# Fitting a nanobody to an HPr domain

The starting design is a nanobody that lies across the β-strands of its target, an HPr domain-containing protein from Fictibacillus.

Target sequence: MKNISSRSYSANGKITAAKAMSILKTAHKYKNKVFISREGMTLPAQQLASLVSFFLTLKEGESFLVIAEGRDADAFLDHLHHQFQ

Starting nanobody: QVQLVESGGGLVQAGGSLRLSCAASGSTFRIVLAGWYRQAPGKERELVAAIIDRRHTLYADSVKGRFTISRDNAKNTVYLQMNSLKPEDTAVYYCNFQTLSRRGSSGKAKKYWGKGTPVTVSS

A model of the two together, with the target as the first chain:
């Protein structure tokens, strides 16, 4: 059974290259599609170029979504959420 | 307050078509993720189709090729075109909208659910 879920995140403080790489590594282990999205922009989270472009243009305090499809979407998003704490 | 109103359900013969609509009222937010779910009697609610923004769609395997999700941002409305309907598609169909949370916060996205529209497909 397919599922799709999302979590909201905030850019409070620095979204560093290290954080972008951590997101990429986590998303690469996931077998199904993952997207990162904010107003007017949705990009695949499993590609470095997409993450770099996304975070370079993200304003301080701006919220964004991570959207995951698949049966394990909620578990993946919970794991990723922990990495942003 | 945001309210979601589904419409377009009803009784239809197998092989027929229906078009479901889900309209948001009181919209002070941008819908990022919209979806249709269904729940048949005695079963758990399952995802049927979802659309991210205007471009990225996904479908349950059981409806792929028969159902099409689309949206009209100007009307804050999401549609489900259901073709080649089967008795197994009989369920209450619910729409779901997910939006960004407030600036400076993290957590579960704000999720809005409709009240549901029943669809019955007779053999």
């Amino acid at each position: 059974m397919k599922n799709i879920s999302s979590r909201s995140y905030s850019a409070n403080g620095k979204i560093t290259a290290a954080k972008a790489m951590s997101i990429l590594k986590t998303a690469h282990k996931y077998k199904n599609k993952v997207f990162i999205s904010r107003e007017g922009m949705t990009l695949p989270a499993q590609q470095l170029a997409s993450l770099v472009s996304f975070f370079l243009t993200l304003k301080e305090g701006e919220s964004f979504l991570v959207i995951a499809e698949g049966r394990d979407a909620d578990a993946f998003l919970d794991h990723l959420h922990h990495q942003f704490q | 307050q945001v309210q979601l109103v589904e419409s377009g359900g009803g009784l239809v013969q197998a092989g027929g078509s229906l078009r479901l609509s889900c309209a948001a009222s009181g919209s002070t937010f941008r819908i990022v993720l919209a979806g249709w779910y269904r729940q048949a009697p005695g079963k758990e609610r399952e995802l049927v189709a979802a659309i991210i923004d205007r471009r990225h769609t996904l479908y349950a395997d059981s409806v792929k090729g028969r159902f099409t999700i689309s949206r009209d941002n100007a009307k804050n409305t999401v549609y489900l075109q259901m073709n080649s309907l089967k008795p197994e598609d009989t369920a209450v169909y619910y729409c779901n909208f997910q939006t960004l949370s407030r600036r400076g916060s993290s957590g579960k996205a704000k999720k809005y659910w409709g009240k549901g529209t029943p669809v019955t497909v007779s053999s």

CDR1 and CDR2 cover a hydrophobic patch made by target Ile4, Phe35, Leu65 and Ile67. CDR3 follows the strand carrying target Ser6, Ser8 and Ser10, while the framework meets the target's N-terminus.

All structures and changes in binding described here are a model's predictions, not experimental observations. Numbering is sequential along each chain, with no antibody scheme, and residues belong to the nanobody unless marked as the target's. Each variant is compared with its parent, the best design so far.

## Variant 1

Q: What follows from leucine in place of Ile52, asparagine in place of Asp53, aspartate in place of Ser101 and asparagine in place of Ala109? Ile52 rests on target Phe35 and Ile67, Asp53 and Ser101 hydrogen-bond to target Thr42 and Ser8 respectively, and Ala109 makes little contact.

A: The variant is predicted to bind more weakly. The CDR2 contacts persist and Asn109 bonds to target Ser6 and Ser8, but Asp101 disengages and Leu100 leaves target Phe64 and Leu65. Looser CDR3 packing may be the cost.

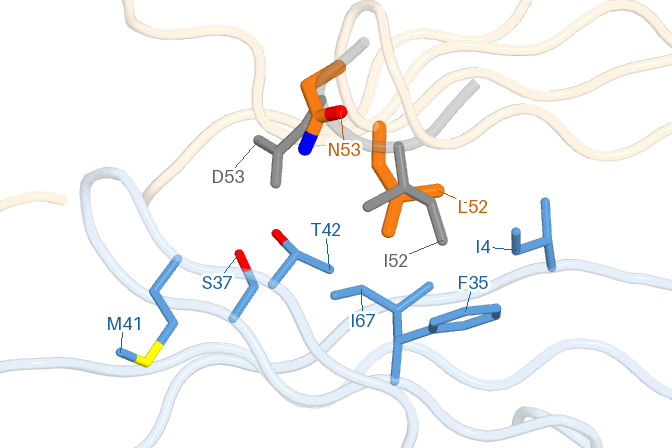
Leucine in place of Ile52 and asparagine in place of Asp53 near target Phe35, Thr42 and Ile67, with old side chains gray, new ones orange and target residues blue. Only one of the repeated predictions is pictured each time, with dashes for its possible hydrogen bonds; a bond that most other predictions lack is treated as absent in the text.

## Variant 2

Q: Arg30 touches target Glu39, while the backbones of Gly104 and Gly107 bond to target Ser10, Gly61 and Ser8. What about lysine in place of both Arg30 and Gly104, with leucine in place of Gly107?

A: The calculation disfavors this. Neither lysine finds a lasting partner, and the pose shifts, with Leu107 against target Arg38, Glu39 and Glu62. Drawing the loop away from target Ser8 probably hurts.

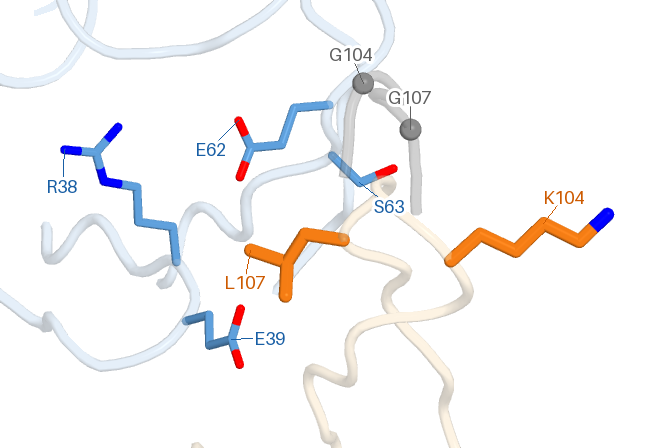
Leucine in place of Gly107 and lysine in place of Gly104 with target Arg38, Glu39 and Glu62, the parent overlaid on the new pose.

## Variant 3

Q: How does the design fare with isoleucine in place of Leu58, glutamate in place of Ser101, arginine in place of Ser105 and leucine in place of Lys108? Leu58 meets target Glu69, Ser101 bonds to target Ser8, and the others only graze the surface.

A: These mutations are predicted to weaken binding. Ile58 adds target Ile4, but none of the new CDR3 residues settles on the target, which may outweigh that gain.

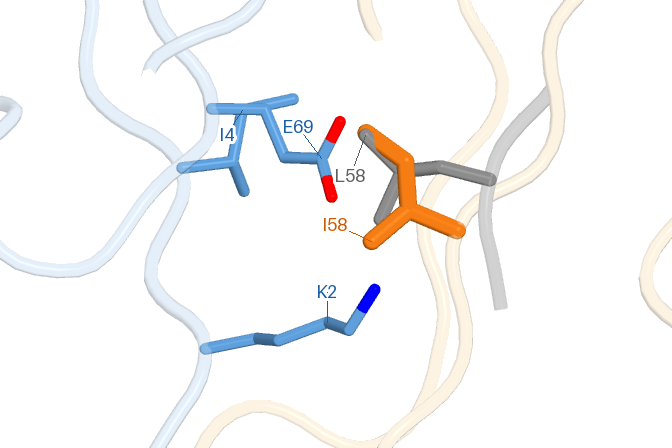
Isoleucine in place of Leu58 beside target Lys2, Ile4 and Glu69.

## Variant 4

Q: Ile52 sits on target Phe35 and Ile67, whereas Ser105 and Lys108 are peripheral. What happens with tyrosine in place of both Ile52 and Lys108, and glutamine in place of Ser105?

A: The change is computed to be unfavorable. Tyr52 adds target Thr42 and Tyr108 reaches target Asp74, Leu77 and Asp78, but the nanobody moves and His56 loses target Phe35. The larger rings may gain contacts at the expense of the original fit.

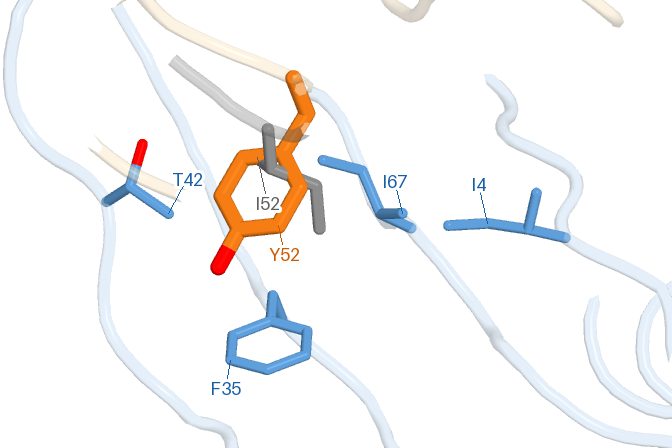
Tyrosine in place of Ile52 among target Ile4, Phe35, Thr42 and Ile67.

## Variant 5

Q: What comes of leucine in place of both Gln98 and Gly104, with glutamine in place of Ser105? Gln98 hydrogen-bonds to target Ser6 and Gly104 to target Ser10 and Gly61, while Ser105 hardly engages.

A: By the model, this variant is far less likely to bind. It cannot be placed reliably, so its contacts are unknown. One suspect is Leu98, which cannot make glutamine's side-chain hydrogen bond.

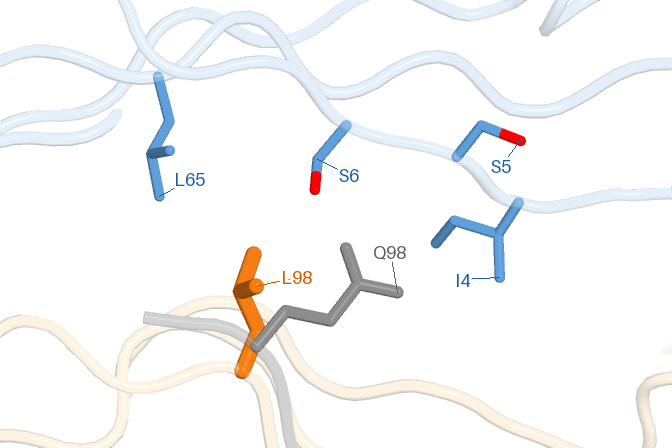
Leucine in place of Gln98, shown with target Ile4, Ser5, Ser6 and Leu65.

## Variant 6

Q: Leu100 lies against target Ser63, Phe64 and Leu65, Gly104 bonds to target Ser10 and Gly61, and Ser105 and Lys108 skim the surface. What about tryptophan in place of Leu100, arginine in place of Gly104, lysine in place of Ser105 and proline in place of Lys108?

A: This variant is predicted to bind more tightly and becomes the parent. Trp100 rests on target Leu65, and Arg104 and Pro108 make little contact. Lys105 takes over backbone bonding to target Ser10, and Arg102 gains a salt bridge to target Glu39. The loop seems better seated, though no single mutation can be credited.

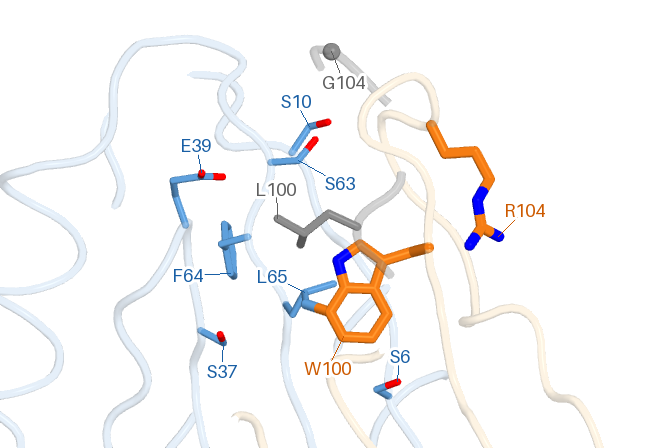
Tryptophan in place of Leu100 and arginine in place of Gly104 near target Ser10, Glu39, Ser63 and Leu65.

## Variant 7

Q: What is the effect of phenylalanine in place of Leu58, tyrosine in place of Trp100 and asparagine in place of Arg102? Leu58 touches target Lys33, Phe35 and Glu69, Trp100 meets target Leu65, and Arg102 pairs with target Glu39.

A: Weaker binding is predicted. Both new rings make broader contact, but the salt bridge goes, as do hydrogen bonds from framework Tyr37 to target Asn3 and Ile4. The extra packing apparently does not repay these polar losses.

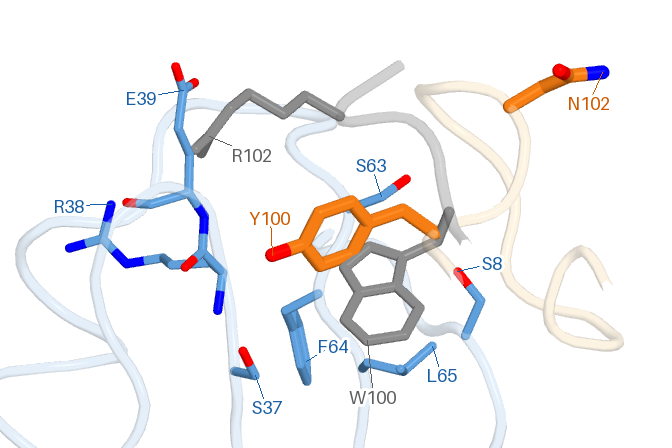
Tyrosine in place of Trp100 and asparagine in place of Arg102 near target Arg38, Glu39 and Ser63, with the parent superimposed on the new pose.

## Variant 8

Q: His56 contacts target Phe35, Thr42 and Pro44, Ser106 bonds to target Ser8, and Lys110 has no steady target partner. How do tyrosine in place of His56, asparagine in place of Ser106 and proline in place of Lys110 fare?

A: The calculation favors them, and all are carried forward. Tyr56 covers histidine's patch plus target Leu43, while Asn106 only brushes the target and Pro110 stays clear. The larger ring may suit this mostly nonpolar surface and proline may stiffen the loop, but their effects cannot be separated.

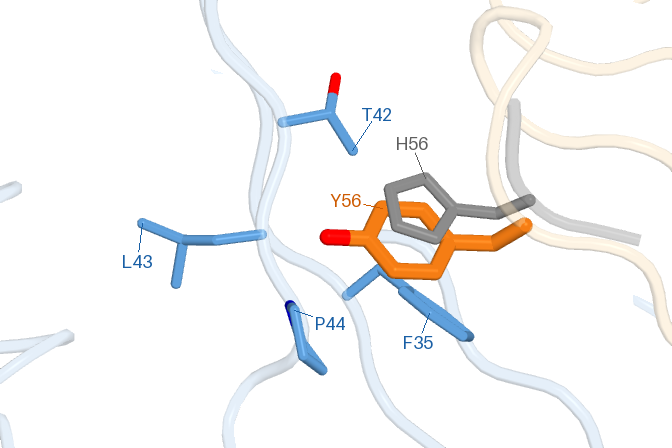
Tyrosine in place of His56 against target Phe35, Thr42, Leu43 and Pro44.

## Variant 9

Q: What happens with leucine in place of Tyr59, asparagine in place of Arg102 and histidine in place of Gly107? Tyr59 grazes target Met1, Arg102 pairs with target Glu39, and Gly107 bonds to the backbone of target Ser8.

A: Predicted binding is about the same, and the parent stays. His107 keeps the backbone pairing. The salt bridge and Lys105's pairing with target Ser10 are lost, perhaps offset by new backbone bonds from Arg104 and Asn106 to target Ser8.

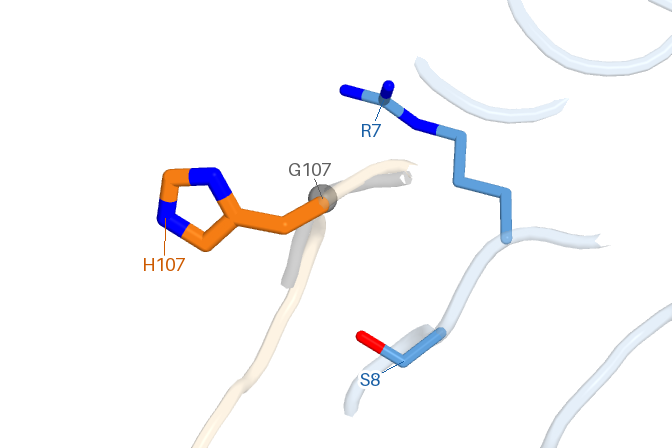
Histidine in place of Gly107 beside target Arg7 and Ser8.

## Variant 10

Q: Trp100 leans on target Glu39 and Leu65, Lys105 bonds to target Ser10 and Gly61, and Asn106 is scarcely involved. What about tyrosine in place of Trp100, serine in place of Lys105 and glutamate in place of Asn106?

A: This set is computed to be unfavorable. Tyr100 bonds to target Ser63 and Glu106 to target Ser10, but Ser105 keeps none of lysine's hydrogen bonds. That anchor may matter more than its replacements.

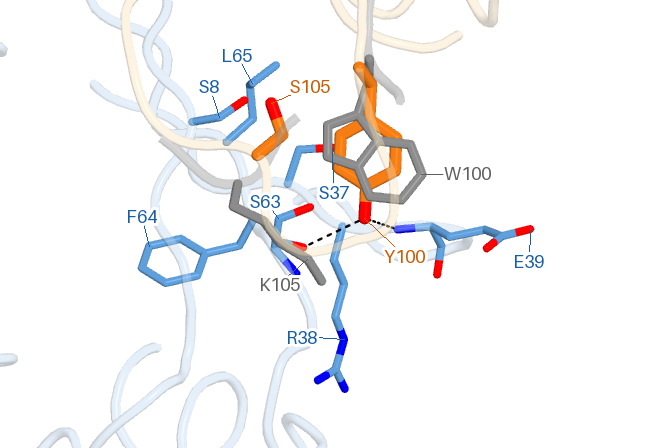
Tyrosine in place of Trp100 and serine in place of Lys105 with target Ser8, Glu39, Ser63 and Leu65.

## Variant 11

Q: What follows from leucine in place of both Ile52 and Arg102, arginine in place of Asp53 and glycine in place of Ser101? Ile52 covers target Ile4, Phe35 and Ile67, Asp53 bonds to target Thr42, Ser101 brushes target Ser63, and Arg102 pairs with target Glu39.

A: The variant is predicted to bind much more weakly. In an altered pose, Arg53 keeps target Thr42, but Leu52 loses target Ile4, and the salt bridge and Tyr37's hydrogen bonds disappear. Isoleucine's branching may fit this patch better than leucine's.

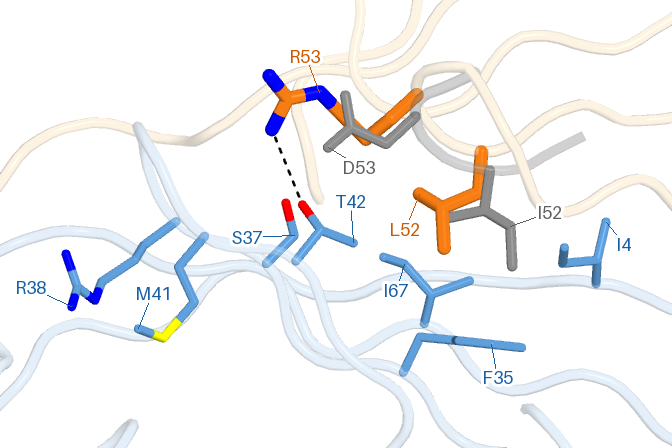
Leucine in place of Ile52 and arginine in place of Asp53 near target Ile4, Phe35, Thr42 and Ile67.

## Variant 12

Q: Asp53 bonds to target Thr42 and Gly107 to target Ser8, while Leu58 spans target Met1, Lys33, Phe35 and Glu69. How do lysine in place of Asp53, histidine in place of Leu58 and valine in place of Gly107 compare?

A: They are strongly disfavored by the calculation. Val107 preserves the backbone pairing, but Lys53 drops the bond to target Thr42 and the more polar His58 holds only target Glu69. The damage probably lies mainly in CDR2.

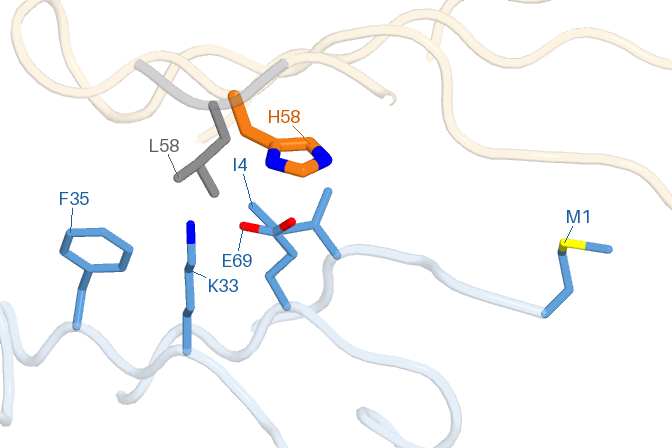
Histidine in place of Leu58 with target Met1, Lys33, Phe35 and Glu69.

## Variant 13

Q: What comes of isoleucine in place of both Thr28 and Leu33, with asparagine in place of Asp53? Thr28 has no lasting target contact, Leu33 touches target Ile4, and Asp53 bonds to target Thr42.

A: The mutations are predicted to strengthen binding, making this the parent. Ile33 reaches both target Ile4 and Ile67, Asn53 keeps the hydrogen bond, and Ile28 remains unengaged. Trp100 also trades target Glu39 for target Ser8, Arg38 and Ser63. Fuller coverage of the hydrophobic patch is a plausible contributor.

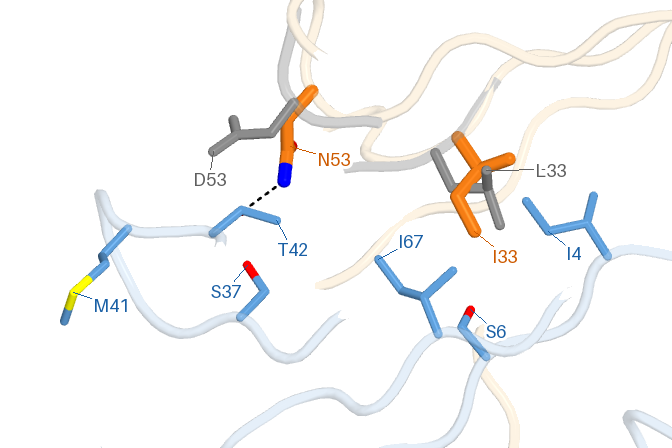
Isoleucine in place of Leu33 and asparagine in place of Asp53 near target Ile4, Thr42 and Ile67.

## Variant 14

Q: Leu58 spans target Met1, Lys33, Phe35 and Glu69, Gln98 bonds to target Ile4 and Ser6, and Ala109 pairs with target Ser6. What about tyrosine in place of Leu58, histidine in place of Gln98 and threonine in place of Ala109?

A: The model rates this variant less likely to bind. Thr109 adds bonds to target Ser6, but His98 merely rests on target Ser5, and Tyr58 touches only target Lys2 and Glu69. Losing glutamine's bonds and leucine's packing likely outweighs the gain.

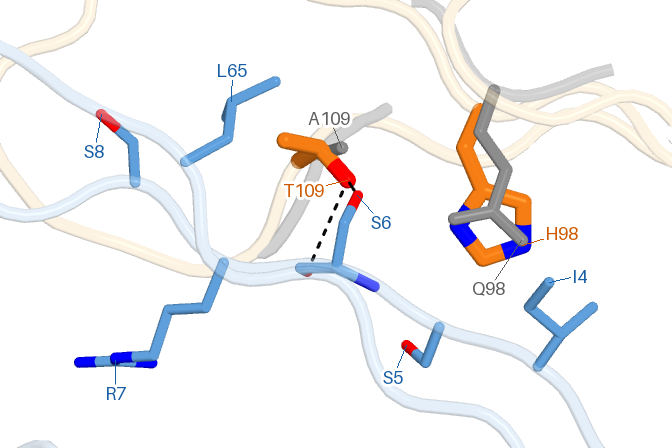
Threonine in place of Ala109 and histidine in place of Gln98 along target Ile4 to Ser8.

## Variant 15

Q: What is the effect of arginine in place of Asn106, alanine in place of Gly107 and isoleucine in place of Ala109? Asn106 makes glancing contact, while Gly107 and Ala109 pair with the backbones of target Ser8 and Ser6.

A: Binding is predicted to weaken. Arg106 bonds to target Ser8 and Asn12, and Ala107 stays paired. However, Ile109 and Lys105 lose their backbone pairing with target Ser6 and Ser10, suggesting a poorer fit along the strand.

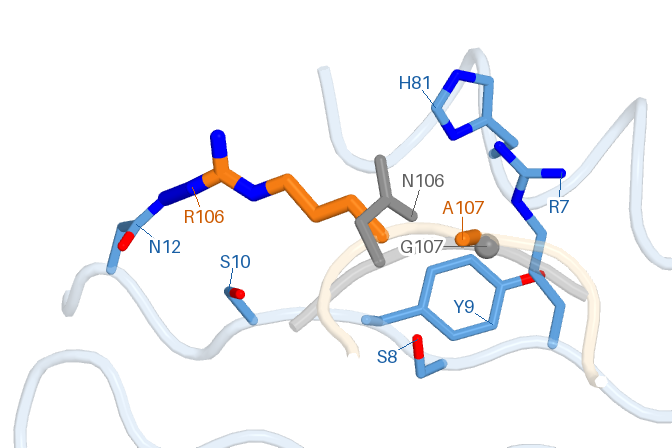
Arginine in place of Asn106 and alanine in place of Gly107 near target Ser8, Ser10 and Asn12.

## Variant 16

Q: Arg30 and Arg102 form salt bridges with target Glu39, Tyr59 grazes target Met1, and Arg104 bonds to target Ser8 and Ser63. What happens with phenylalanine in place of both Arg30 and Tyr59, glutamate in place of Arg102 and asparagine in place of Arg104?

A: The calculation disfavors the variant. Asn104 just reaches target Ser8, and the other new residues make no stable contact. Removing both salt bridges and adding a negative charge probably suits target Glu39 poorly.

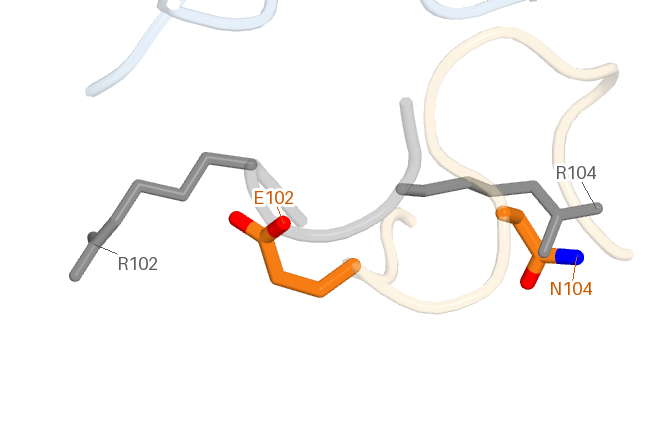
Asparagine in place of Arg104 and glutamate in place of Arg102, with the parent overlaid on the new pose and no target residue near enough to draw.

## Variant 17

Q: How do methionine in place of Ile52, leucine in place of Lys105, glutamine in place of Ala109 and phenylalanine in place of Lys111 fare? Ile52 covers target Ile4, Phe35 and Ile67. Lys105 bonds to target Ser10 and Gly61, Ala109 to target Ser6, and Lys111 to target Ser5.

A: Much weaker binding is predicted. Gln109 finds target Ser8 and Leu65, but all those earlier hydrogen bonds vanish and Met52 misses target Ile4. Disturbing both the strand pairing and the hydrophobic patch may explain the large drop.

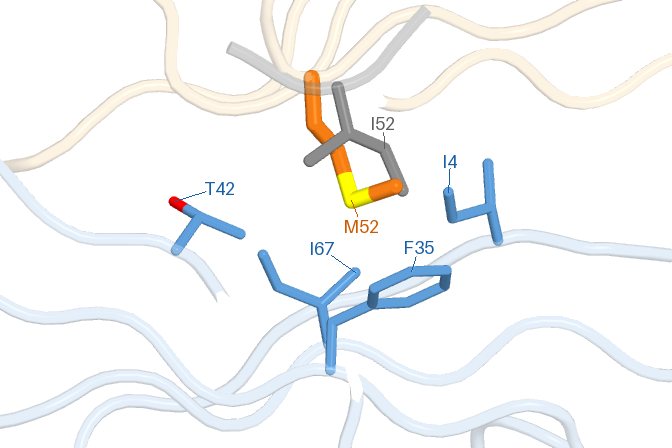
Methionine in place of Ile52 among target Ile4, Phe35, Thr42 and Ile67.

## Variant 18

Q: Ile33 sits on target Ile4 and Ile67, Tyr56 covers target Phe35 and Pro44 and bonds to target Thr42, and Lys105 pairs with target Ser10. What about phenylalanine in place of both Ile33 and Tyr56, with proline in place of Lys105?

A: This is computed to be highly unfavorable. No dependable pose emerges, so contacts cannot explain it. On chemical grounds, Phe33 may crowd the patch, Phe56 lacks tyrosine's hydroxyl, and Pro105 has no backbone NH to donate.

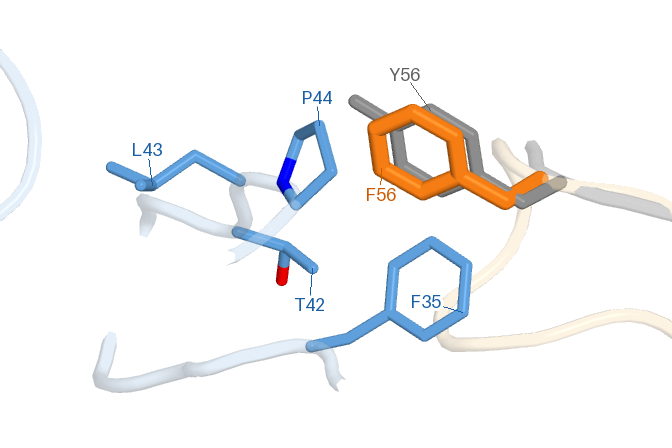
Phenylalanine in place of Tyr56, shown with target Phe35, Thr42, Leu43 and Pro44.

## Variant 19

Q: What follows from valine in place of both Ala50 and Ala109, phenylalanine in place of Leu58 and asparagine in place of Gly107? Ala50 touches target Ile4, Leu58 spans target Met1, Lys33, Phe35 and Glu69, and Gly107 and Ala109 pair with target Ser8 and Ser6.

A: By the model, binding is far less likely. Val50 and Asn107 keep their contacts, but Val109 loses its backbone pairing, Phe58 and Leu47 lose target Met1, and Tyr37 no longer bonds to target Ile4. Added bulk may push the target's N-terminal segment away.

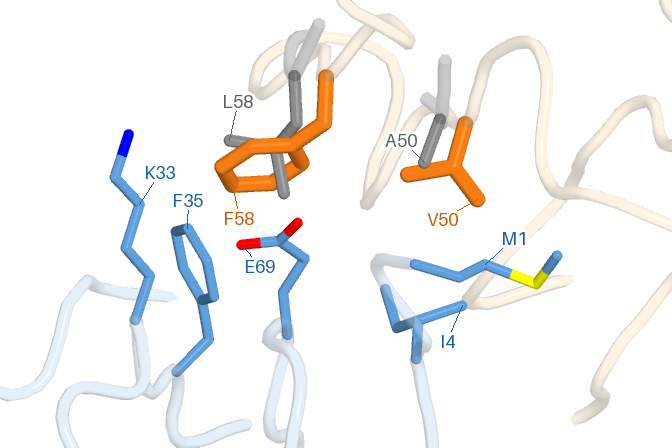
Phenylalanine in place of Leu58 and valine in place of Ala50 near target Met1, Ile4, Phe35 and Glu69.

## The final design

Variant 13 is the best overall and is predicted to bind far more tightly than the start, with a confidently modelled interface. It carries Trp100, Arg104, Lys105 and Pro108 from variant 6, Tyr56, Asn106 and Pro110 from variant 8, and its own Ile28, Ile33 and Asn53.

Final nanobody: QVQLVESGGGLVQAGGSLRLSCAASGSIFRIVIAGWYRQAPGKERELVAAIINRRYTLYADSVKGRFTISRDNAKNTVYLQMNSLKPEDTAVYYCNFQTWSRRRKNGPAPKYWGKGTPVTVSS

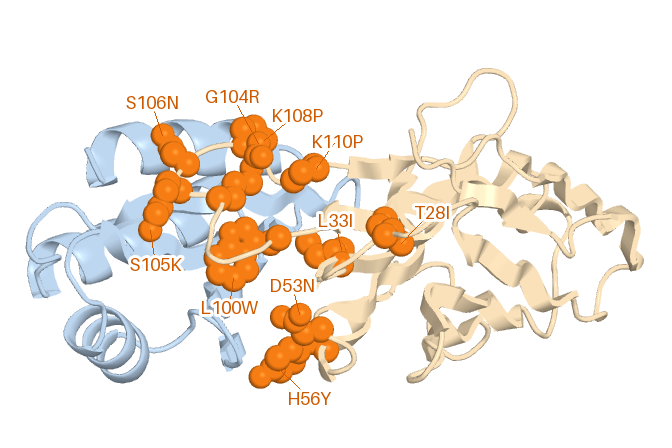
The final complex, with the target pale blue, the nanobody pale orange and side chains that differ from the start as orange spheres.

## What this target wants

Because the mutations come in groups, preferences at single positions are inferences. Over target Ile4, Phe35 and Ile67, the predictions favor aliphatic side chains: Ile33, Ala50, Ile52 and Leu58. Beside them, they favor aromatic Tyr56 on target Phe35 and Pro44, a short hydrogen-bonding residue such as Asn53 at target Thr42, and Trp100 against target Leu65.

Along the target's first strand, the predictions favor hydrogen bonds, from the side chains of Tyr37, Gln98 and Lys111 and the backbones of Lys105, Gly107 and Ala109. Arg30 and Arg102 complement target Glu39, although variant 9 suggests that the loss of Arg102 can be offset.

Every variant that replaces Ile52, Leu58, Gln98, Ser101, Lys105 or Ala109 is disfavored by the calculation. The predictions therefore favor keeping these residues, and avoiding larger side chains that gain contacts at the cost of strand pairing or the framework's hold on the target's N-terminus.